Reading a nanobody interface on a Toprim domain, edit by edit

What is the target? It is a Toprim domain-containing protein from Candidatus Altarchaeota, and the sequence used here may be just one domain of it. Toprim domains are best known as catalytic parts of topoisomerases and primases.

Target sequence: MGAMKDKQDILEEFLESLDCPIIVEGRRDAEALMKLDVDEGDIVVLNKGQSLLETVEALQDCSEVIILTDMDRAGKVLRKKLLKMMGAYGIHEKRRPRELFSQLRLSHVEGL

What is the binder? It is a nanobody, a single antibody domain that reaches its target mainly through three loops, CDR1, CDR2 and CDR3. Residues are numbered straight along each chain as shown, not by an antibody scheme.

Starting binder sequence: EVQLVESGGGLVQAGGSLRLSCVASGILGSNRMMAWYRQPPGNERDWVATIKNDRTKYADSVKGRFTVSRDNAKNTLYLQMNSLEPEDTATYYCWDLSLNIWGQGTLVTVSS

Backbone model:
């Protein structure tokens, strides 16, 4: 009972916090967000390994970006790489959405 | 199954103009985040412009000369290139960041 209320409240706050570009790892993550009515124009799917810099360059007009790479070790490494590159362009991470997502106890956005 | 096809490239004299098109197949009109990149001969791919929710950002080297627009009814992204310089010689690519899909490119050669 209480866990279900907490989870619903967290999900609502998470969705309300999505007000700038959102980097996700894969197309299925993007599809999950779109099913929850997240604007597809805010979703960016990573091209892993070869073009993280190109992704960051394309976003350099943005003051803030949300990073929702997977919550496992590999996804956290991707986040650290993105943060370093983003710093060179003055792009800041909006951290709240990832913090809220972690409270849902899901490993990836596709799980929503 | 979604593909991006660039066209409109060719040979043009310095000072001239070209309009490139990037047509998406299988995509119904939407306001996806899209970008143009270019690869000069023998060089790495460079960011040219990004369009997000009708807002556009340009690389300093093309600002004031190039304009990105889109026609969602035709699933087409455009790059209008004016006052072309030999340094603009490159293969031009469009990129759908929301789907992480690149076109195959169209060659622009600017003669002096």
């Amino acid at each position: 009972m209480g866990a279900m209320k907490d989870k619903q409240d967290i999900l609502e706050e998470f969705l309300e916090s999505l007000d700038c570009p959102i980097i996700v790892e894969g197309r299925r993550d993007a599809e999950a967000l779109m099913k929850l009515d997240v604007d597809e124009g805010d979703i960016v799917v990573l091209n892993k390994g070869q073009s993280l810099l190109e992704t960051v360059e394309a976003l350099q007009d943005c003051s803030e970006v949300i990073i929702l790479t997977d919550m496992d070790r590999a996804g956290k490494v991707l986040r650290k790489k993105l943060l370093k590159m983003m710093g060179a362009y003055g792009i800041h991470e909006k951290r709240r959405p990832r913090e809220l997502f972690s409270q849902l106890r899901l490993s990836h956005v596709e799980g929503l | 199954e979604v593909q991006l096809v660039e066209s409109g490239g060719g040979l043009v004299q310095a000072g001239g103009s070209l309009r490139l098109s990037c047509v998406a197949s299988g995509i119904l009109g939407s306001n996806r985040m899209m970008a143009w990149y270019r690869q000069p001969p023998g060089n790495e791919r460079d960011w040219v412009a990004t369009i997000k929710n009708d807002r556009t950002k340009y690389a300093d080297s093309v600002k004031g000369r190039f304009t990105v627009s889109r026609d969602n009814a035709k699933n087409t992204l455009y790059l209008q290139m004016n006052s072309l310089e030999p340094e603009d010689t490159a293969t031009y690519y469009c990129w759908d960041l929301s789907l992480n899909i690149w076109g195959q490119g169209t060659l622009v050669t600017v003669s002096s």

What does the site look like? At its center is a target strand, I43, V44 and V45, with nonpolar neighbors P21, M34 and L59. Around it lie many acidic residues, among them D39, E40, D42, E54 and D61, with R27 as a basic exception. In the starting model, binder residues Y37, R45, W95 and W102 gather around target E54, while the CDRs cover the strand and the acidic rim.

How are the variants judged? Structures and outcomes alike are computed, not measured: a prediction model's view of each variant's interface is compared with its view of the template, the best design so far. A variant predicted to bind better becomes the new template; otherwise the template stays. Whether any of these designs really binds is unknown.

Q: Suppose M to Q at position 33 (CDR1) and N to V at position 100 (CDR3) were introduced together. M33 packs against target P21, V44 and L59; N100 packs on V45 and N47, and its side chain hydrogen-bonds to the backbone of L46. What would happen to binding?
A: It would probably weaken, by a wide margin. The model no longer places either new residue reliably. Q puts a polar group where a nonpolar one sat, and V cannot make N's side-chain hydrogen bond; either could be the cause, and the pair cannot separate them.

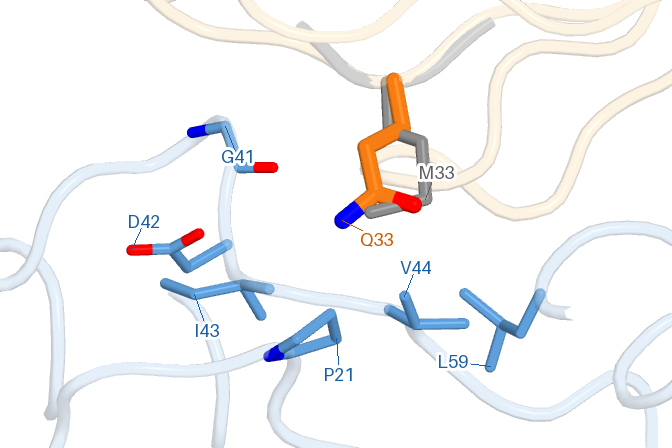
M33Q laid onto the earlier design's pose, with the old side chain gray, the new one orange and target residues P21, G41, D42, I43, V44 and L59 blue. Dashes in these pictures mark polar contacts in a single prediction; a bond that most other predictions lack is treated as absent in the text.

Q: Could S to N at position 98 weaken the interaction with the target? S98, in CDR3, hydrogen-bonds through its side chain to the backbone of target E40 and I43.
A: Yes, it likely weakens it a great deal. N is also polar, yet the predicted pose around it is unreliable. Its larger size is a plausible reason.

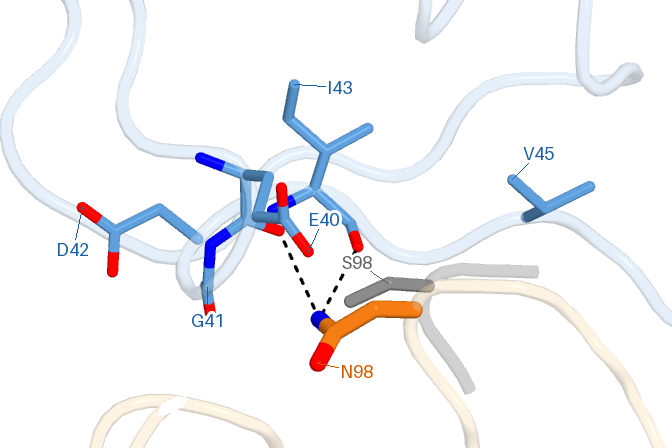
S98N beside target residues E40, G41, D42, I43 and V45.

Q: Can you tell me whether T to K at position 50 with N to Q at position 53, both in CDR2, improves or worsens binding? T50 packs on target A58 and hydrogen-bonds to its backbone; N53 has no lasting contact.
A: Neither; the prediction looks neutral. K50 keeps both A58 contacts and adds a salt bridge to D61, while Q53 still touches nothing steadily. Elsewhere, M33 loses its packing on P21, which may offset the new charge pairing.

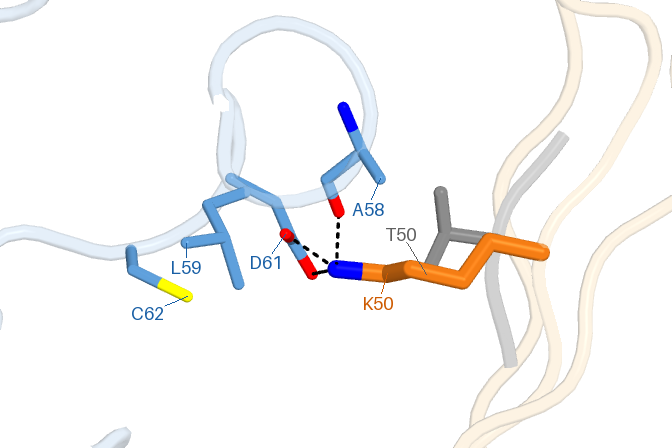
T50K beside target residues A58, L59, D61 and C62.

Q: Up, down, or flat: binding after N to Y at position 100? In the template, N100 packs on target V45 and N47 and bonds to the backbone of L46.
A: Down, and steeply, in the prediction. No trustworthy placement emerges for Y100. Its much bulkier aromatic side chain may not fit the space that N fills.

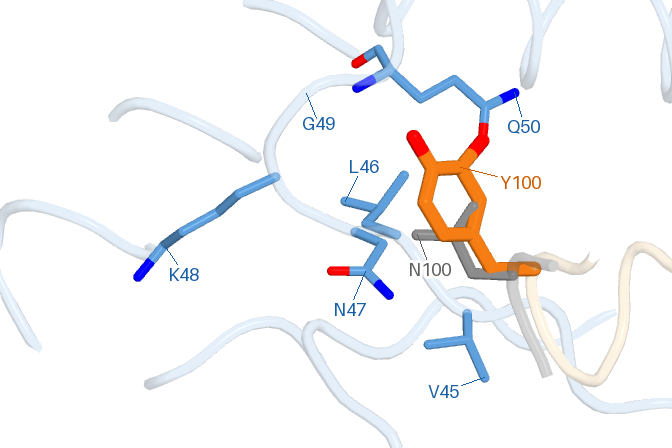
N100Y beside target residues V45, L46, N47, K48, G49 and Q50.

Q: Suppose K to R at position 57, in CDR2, were introduced. K57 packs on target D61 and forms a salt bridge with it. What would happen to binding?
A: It would probably weaken. R57 still packs on D61, but the salt bridge is gone from the model. Since R carries the same positive charge, the contacts show what is lost without explaining why.

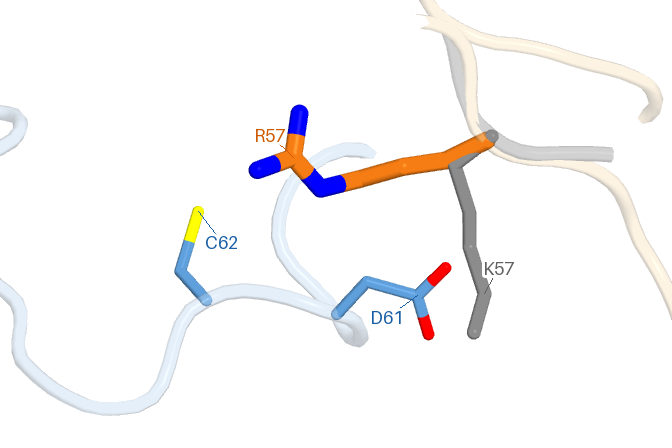
K57R beside target residues D61 and C62.

Q: Could L to M at position 97 with S to Y at position 98 weaken the interaction? L97 packs on target V44 and pairs backbone to backbone with V45; S98 bonds to the backbone of E40 and I43.
A: Yes, the predicted loss is large. Neither new residue settles into a dependable position. The much larger Y is a likely problem beside the strand, but the M edit came with it, so the blame stays shared.

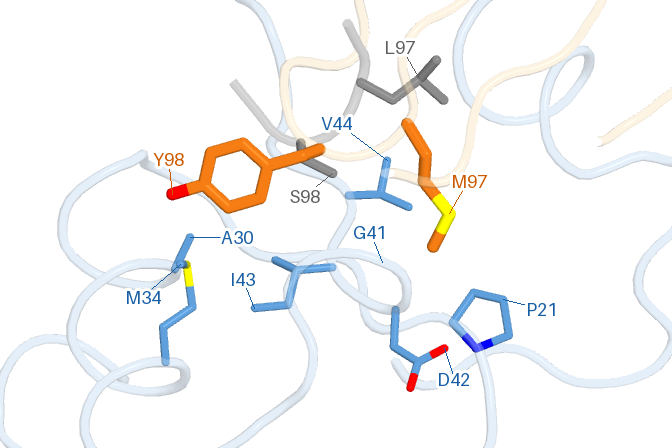
S98Y and L97M beside target residues P21, A30, M34, G41, D42, I43 and V44.

Q: Can you tell me whether K to S at position 52 with N to D at position 53 improves or worsens binding? K52 packs on target D42 and forms a salt bridge with it; N53 has no steady partner.
A: It worsens it, by prediction. S52 only grazes G41, and D53 brings a negative charge near target D39, also negative. Losing one attraction and adding a repulsion both fit the result, though their shares are unknown.

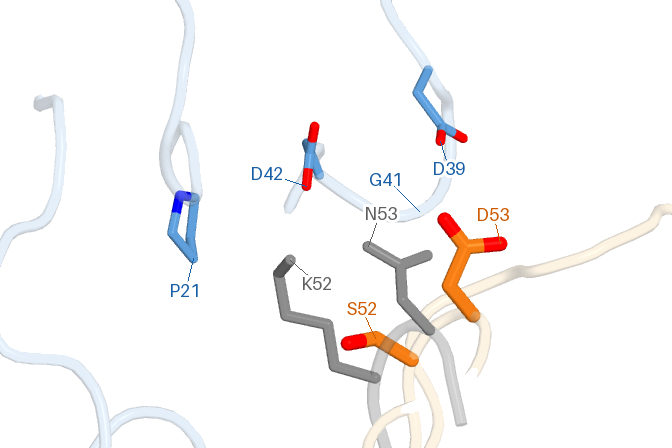
K52S and N53D beside target residues P21, D39, G41 and D42.

Q: Up, down, or flat: binding after R to D at position 32 and S to N at position 98? R32, in CDR1, packs on target E40 and forms a salt bridge with it; S98 bonds to the backbone of E40 and I43.
A: Down, by a large predicted margin. The model gives no firm position for either residue. D32 would set negative against negative at E40, but N98 alone already carries a large predicted loss, so the cost of D32 stays unclear.

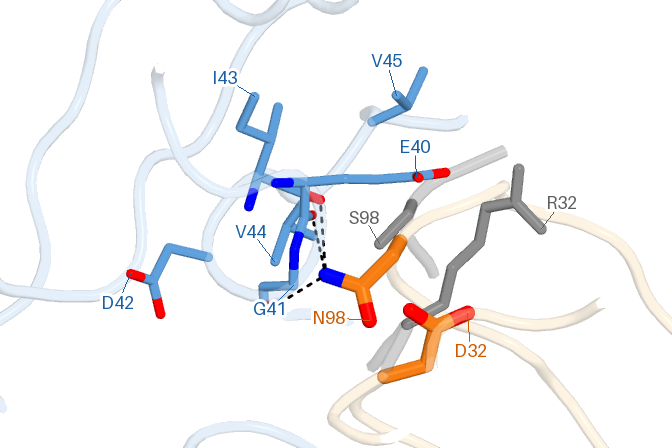
S98N and R32D beside target residues E40, G41, D42, I43, V44 and V45.

Q: Suppose L to F at position 97 were introduced. L97 packs on target V44 and shares a backbone hydrogen bond with V45. What would happen to binding?
A: It would be expected to weaken greatly. F97 has no reliable predicted placement. F is nonpolar like L, so its larger, flat ring is the likelier difficulty.

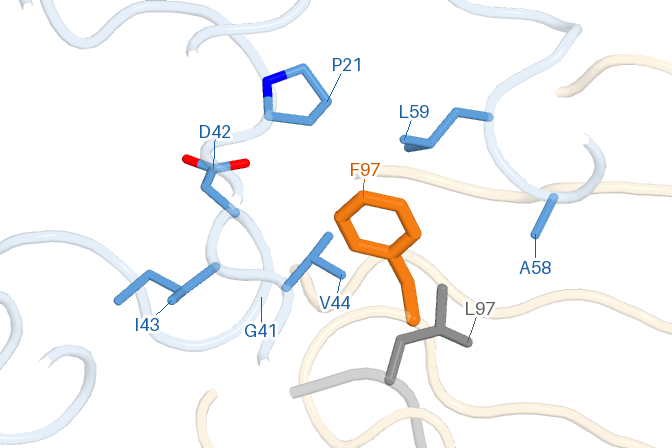
L97F beside target residues P21, G41, D42, I43, V44, A58 and L59.

Q: Could N to K at position 53 with N to T at position 100 weaken the interaction? N53 makes no steady contact, while N100 packs on target V45 and N47 and bonds to the backbone of L46.
A: Yes, very much so in the prediction. Both new residues are left without a clear pose. T is polar but smaller than N and may not replace its contacts; K53 may also contribute, and this pair cannot tell.

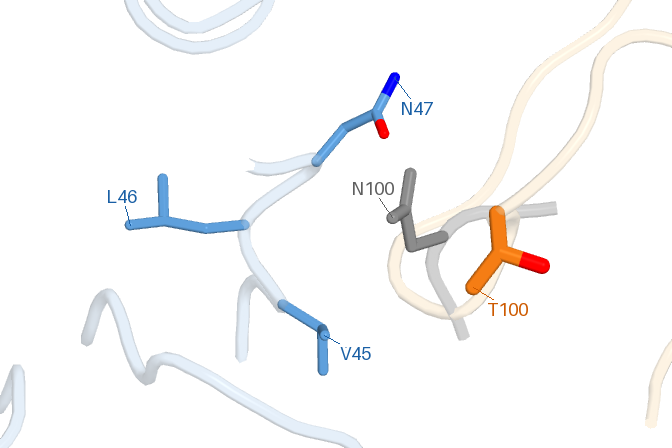
N100T laid onto the earlier design's pose, beside target residues V45, L46 and N47.

Q: Can you tell me whether M to E at position 33 with N to K at position 53 improves or worsens binding? M33 packs on target P21, V44 and L59; N53 has no lasting contact.
A: It worsens it, with a large predicted drop. Neither position is modelled with confidence. A charged E suits a nonpolar patch poorly, which probably matters, though K53 is not cleared.

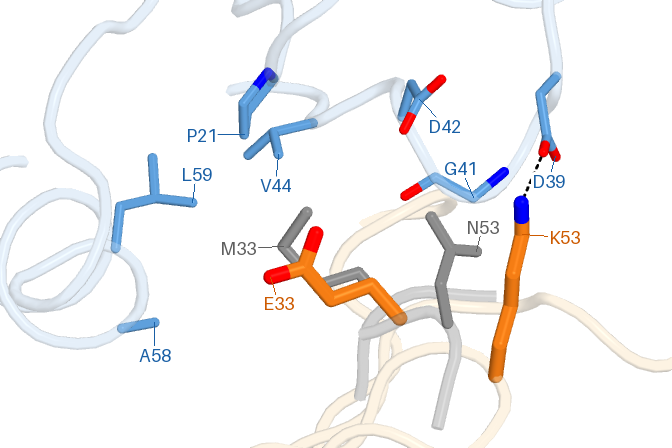
M33E and N53K beside target residues P21, D39, G41, D42, V44, A58 and L59.

Q: Up, down, or flat: binding after N to L at position 100? N100 still packs on target V45 and N47 and bonds to the backbone of L46.
A: Down, far down, in the prediction. L100 finds no dependable position. L could pack on V45, but it has no polar group to bond with the L46 backbone.

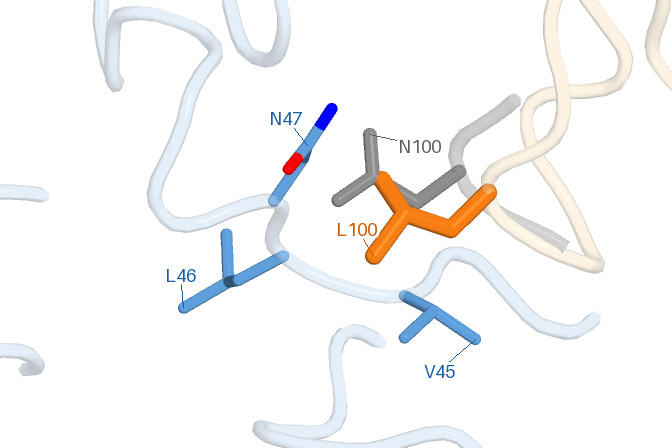
N100L beside target residues V45, L46 and N47.

Q: Suppose L to V at position 99, in CDR3, were introduced. L99 has no steady contact with the target. What would happen to binding?
A: It would likely improve, and this variant becomes the template. V99 comes lightly near target R27, M34 and V45. A smaller nonpolar side chain may suit this spot better, but such faint contacts do not fully explain the gain.

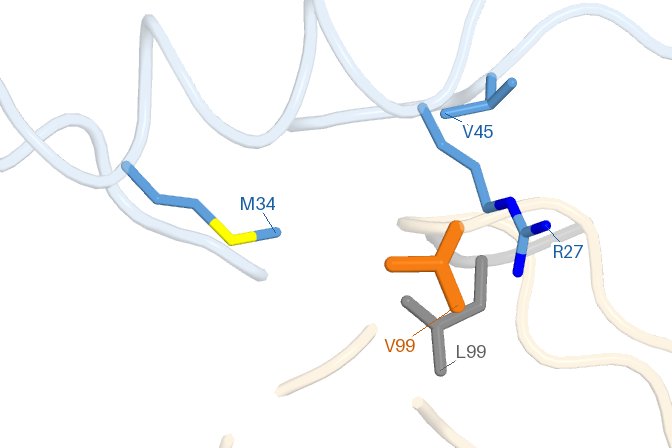
L99V beside target residues R27, M34 and V45.

Q: Could K to Y at position 52 weaken the interaction? K52 packs on target D42 and forms a salt bridge with it.
A: Unlikely; it is predicted to strengthen it, and Y52 joins V99 in the template. Y52 packs on P21 and C62 and hydrogen-bonds to D42. Its broad aromatic side chain with a polar end probably repays the lost salt bridge.

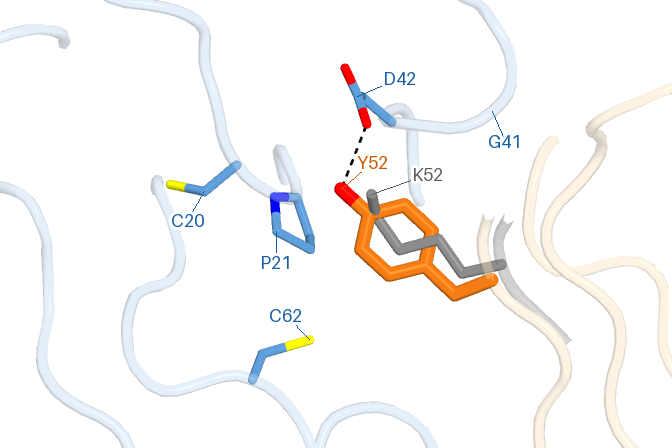
K52Y beside target residues C20, P21, G41, D42 and C62.

Q: Can you tell me whether N to R at position 53 with S to A at position 98 improves or worsens binding? N53 now lightly touches target D42; S98 bonds to the backbone of E40 and I43.
A: It improves it, by prediction, and both edits enter the template. R53 forms a salt bridge with D42, a natural match of charges. A98 gives up the hydrogen bonds and sits lightly among A30, M34, E40, I43 and V45. The two edits' shares cannot be separated.

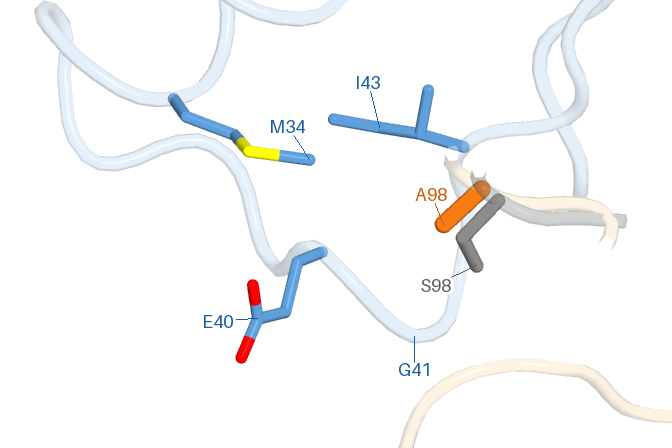
S98A beside target residues M34, E40, G41 and I43.

Q: Up, down, or flat: binding after R to Y at position 32? R32 packs on target E40 and forms a salt bridge with it.
A: Down, in the prediction. Y32 packs on M34 and E40, but it carries no positive charge to pair with E40, which likely accounts for the loss.

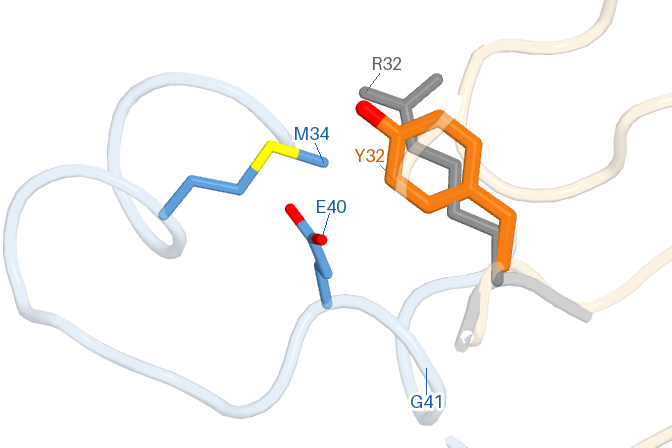
R32Y beside target residues M34, E40 and G41.

Q: Suppose T to S at position 50 were introduced. T50 packs on target A58 and hydrogen-bonds to its backbone. What would happen to binding?
A: It would probably weaken, and strongly. S50 keeps the hydrogen bond but loses the packing, as expected for a side chain one methyl smaller. Y52 also stops packing on D42. These changes point the right way, yet seem small for so large a predicted loss.

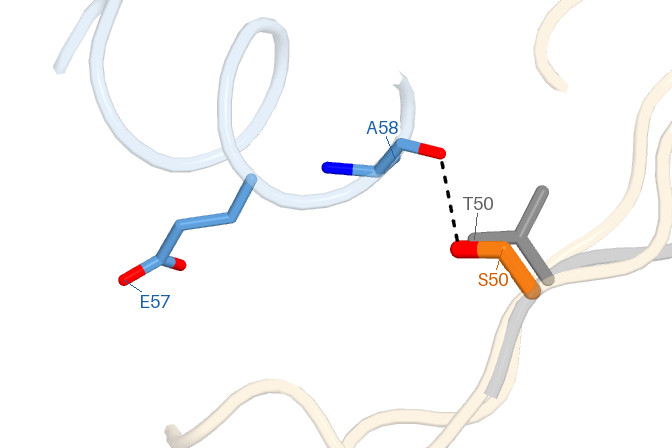
T50S beside target residues E57 and A58.

Q: Could Y to V at position 52 weaken the interaction? Y52 packs on target P21, D42 and C62 and hydrogen-bonds to D42.
A: Yes, it likely weakens it. V52 packs only on G41, being smaller and unable to make the hydrogen bond. Contacts elsewhere also thin out, including the salt bridge between binder E1 and target R27.

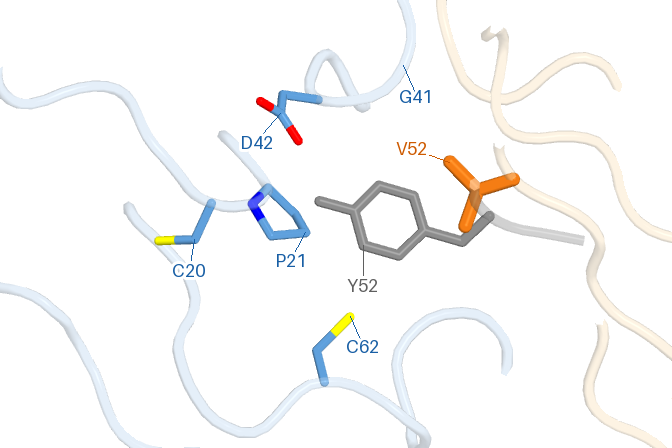
Y52V beside target residues C20, P21, G41, D42 and C62.

Which design stands best at the end? It is the template carrying L99V, K52Y, N53R and S98A, with a confidently modelled interface and predicted binding far better than the start's.

Final binder sequence: EVQLVESGGGLVQAGGSLRLSCVASGILGSNRMMAWYRQPPGNERDWVATIYRDRTKYADSVKGRFTVSRDNAKNTLYLQMNSLEPEDTATYYCWDLAVNIWGQGTLVTVSS

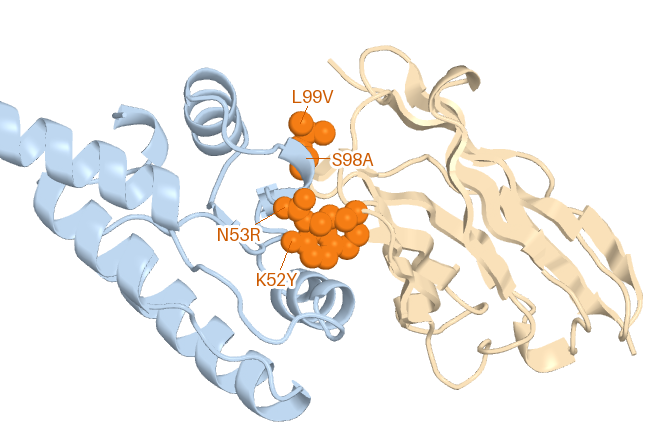
The whole final complex, with the target pale blue, the binder pale orange and the side chains that differ from the start shown as orange spheres.

What does this target want from a binder? The predictions favor a snug nonpolar center within a ring of charge and hydrogen bonds. At the strand, they favor L at position 97; F alone is predicted to cost a great deal. Position 98 seems to need a small side chain: S serves and A is tolerated in a better pair, while N alone fares badly. N at position 100 looks hard to replace, since Y and L each fail alone in the prediction, and V and T fail in pairs. M at position 33 fits its nonpolar patch, and the polar Q and charged E both sit in much weaker pairs.

Around the rim, the acidic residues reward positive charge. R at position 32 suits E40, K at position 57 is preferred to R near D61, and R at position 53 pairs with D42, though its benefit was never tested apart from A98. K at 53 appears only in poor pairs, so it remains unjudged. At position 52, a large aromatic residue with a polar end is favored over K, and V falls short. T at position 50 is favored over S, while K there looks neutral alongside Q53. V at position 99 is favored over L, for reasons the contacts only partly show.

What is best avoided? By these predictions, bulk at positions 97 and 98, the loss of N at 100, and, more tentatively, negative charge facing the acidic rim or polar groups at position 33.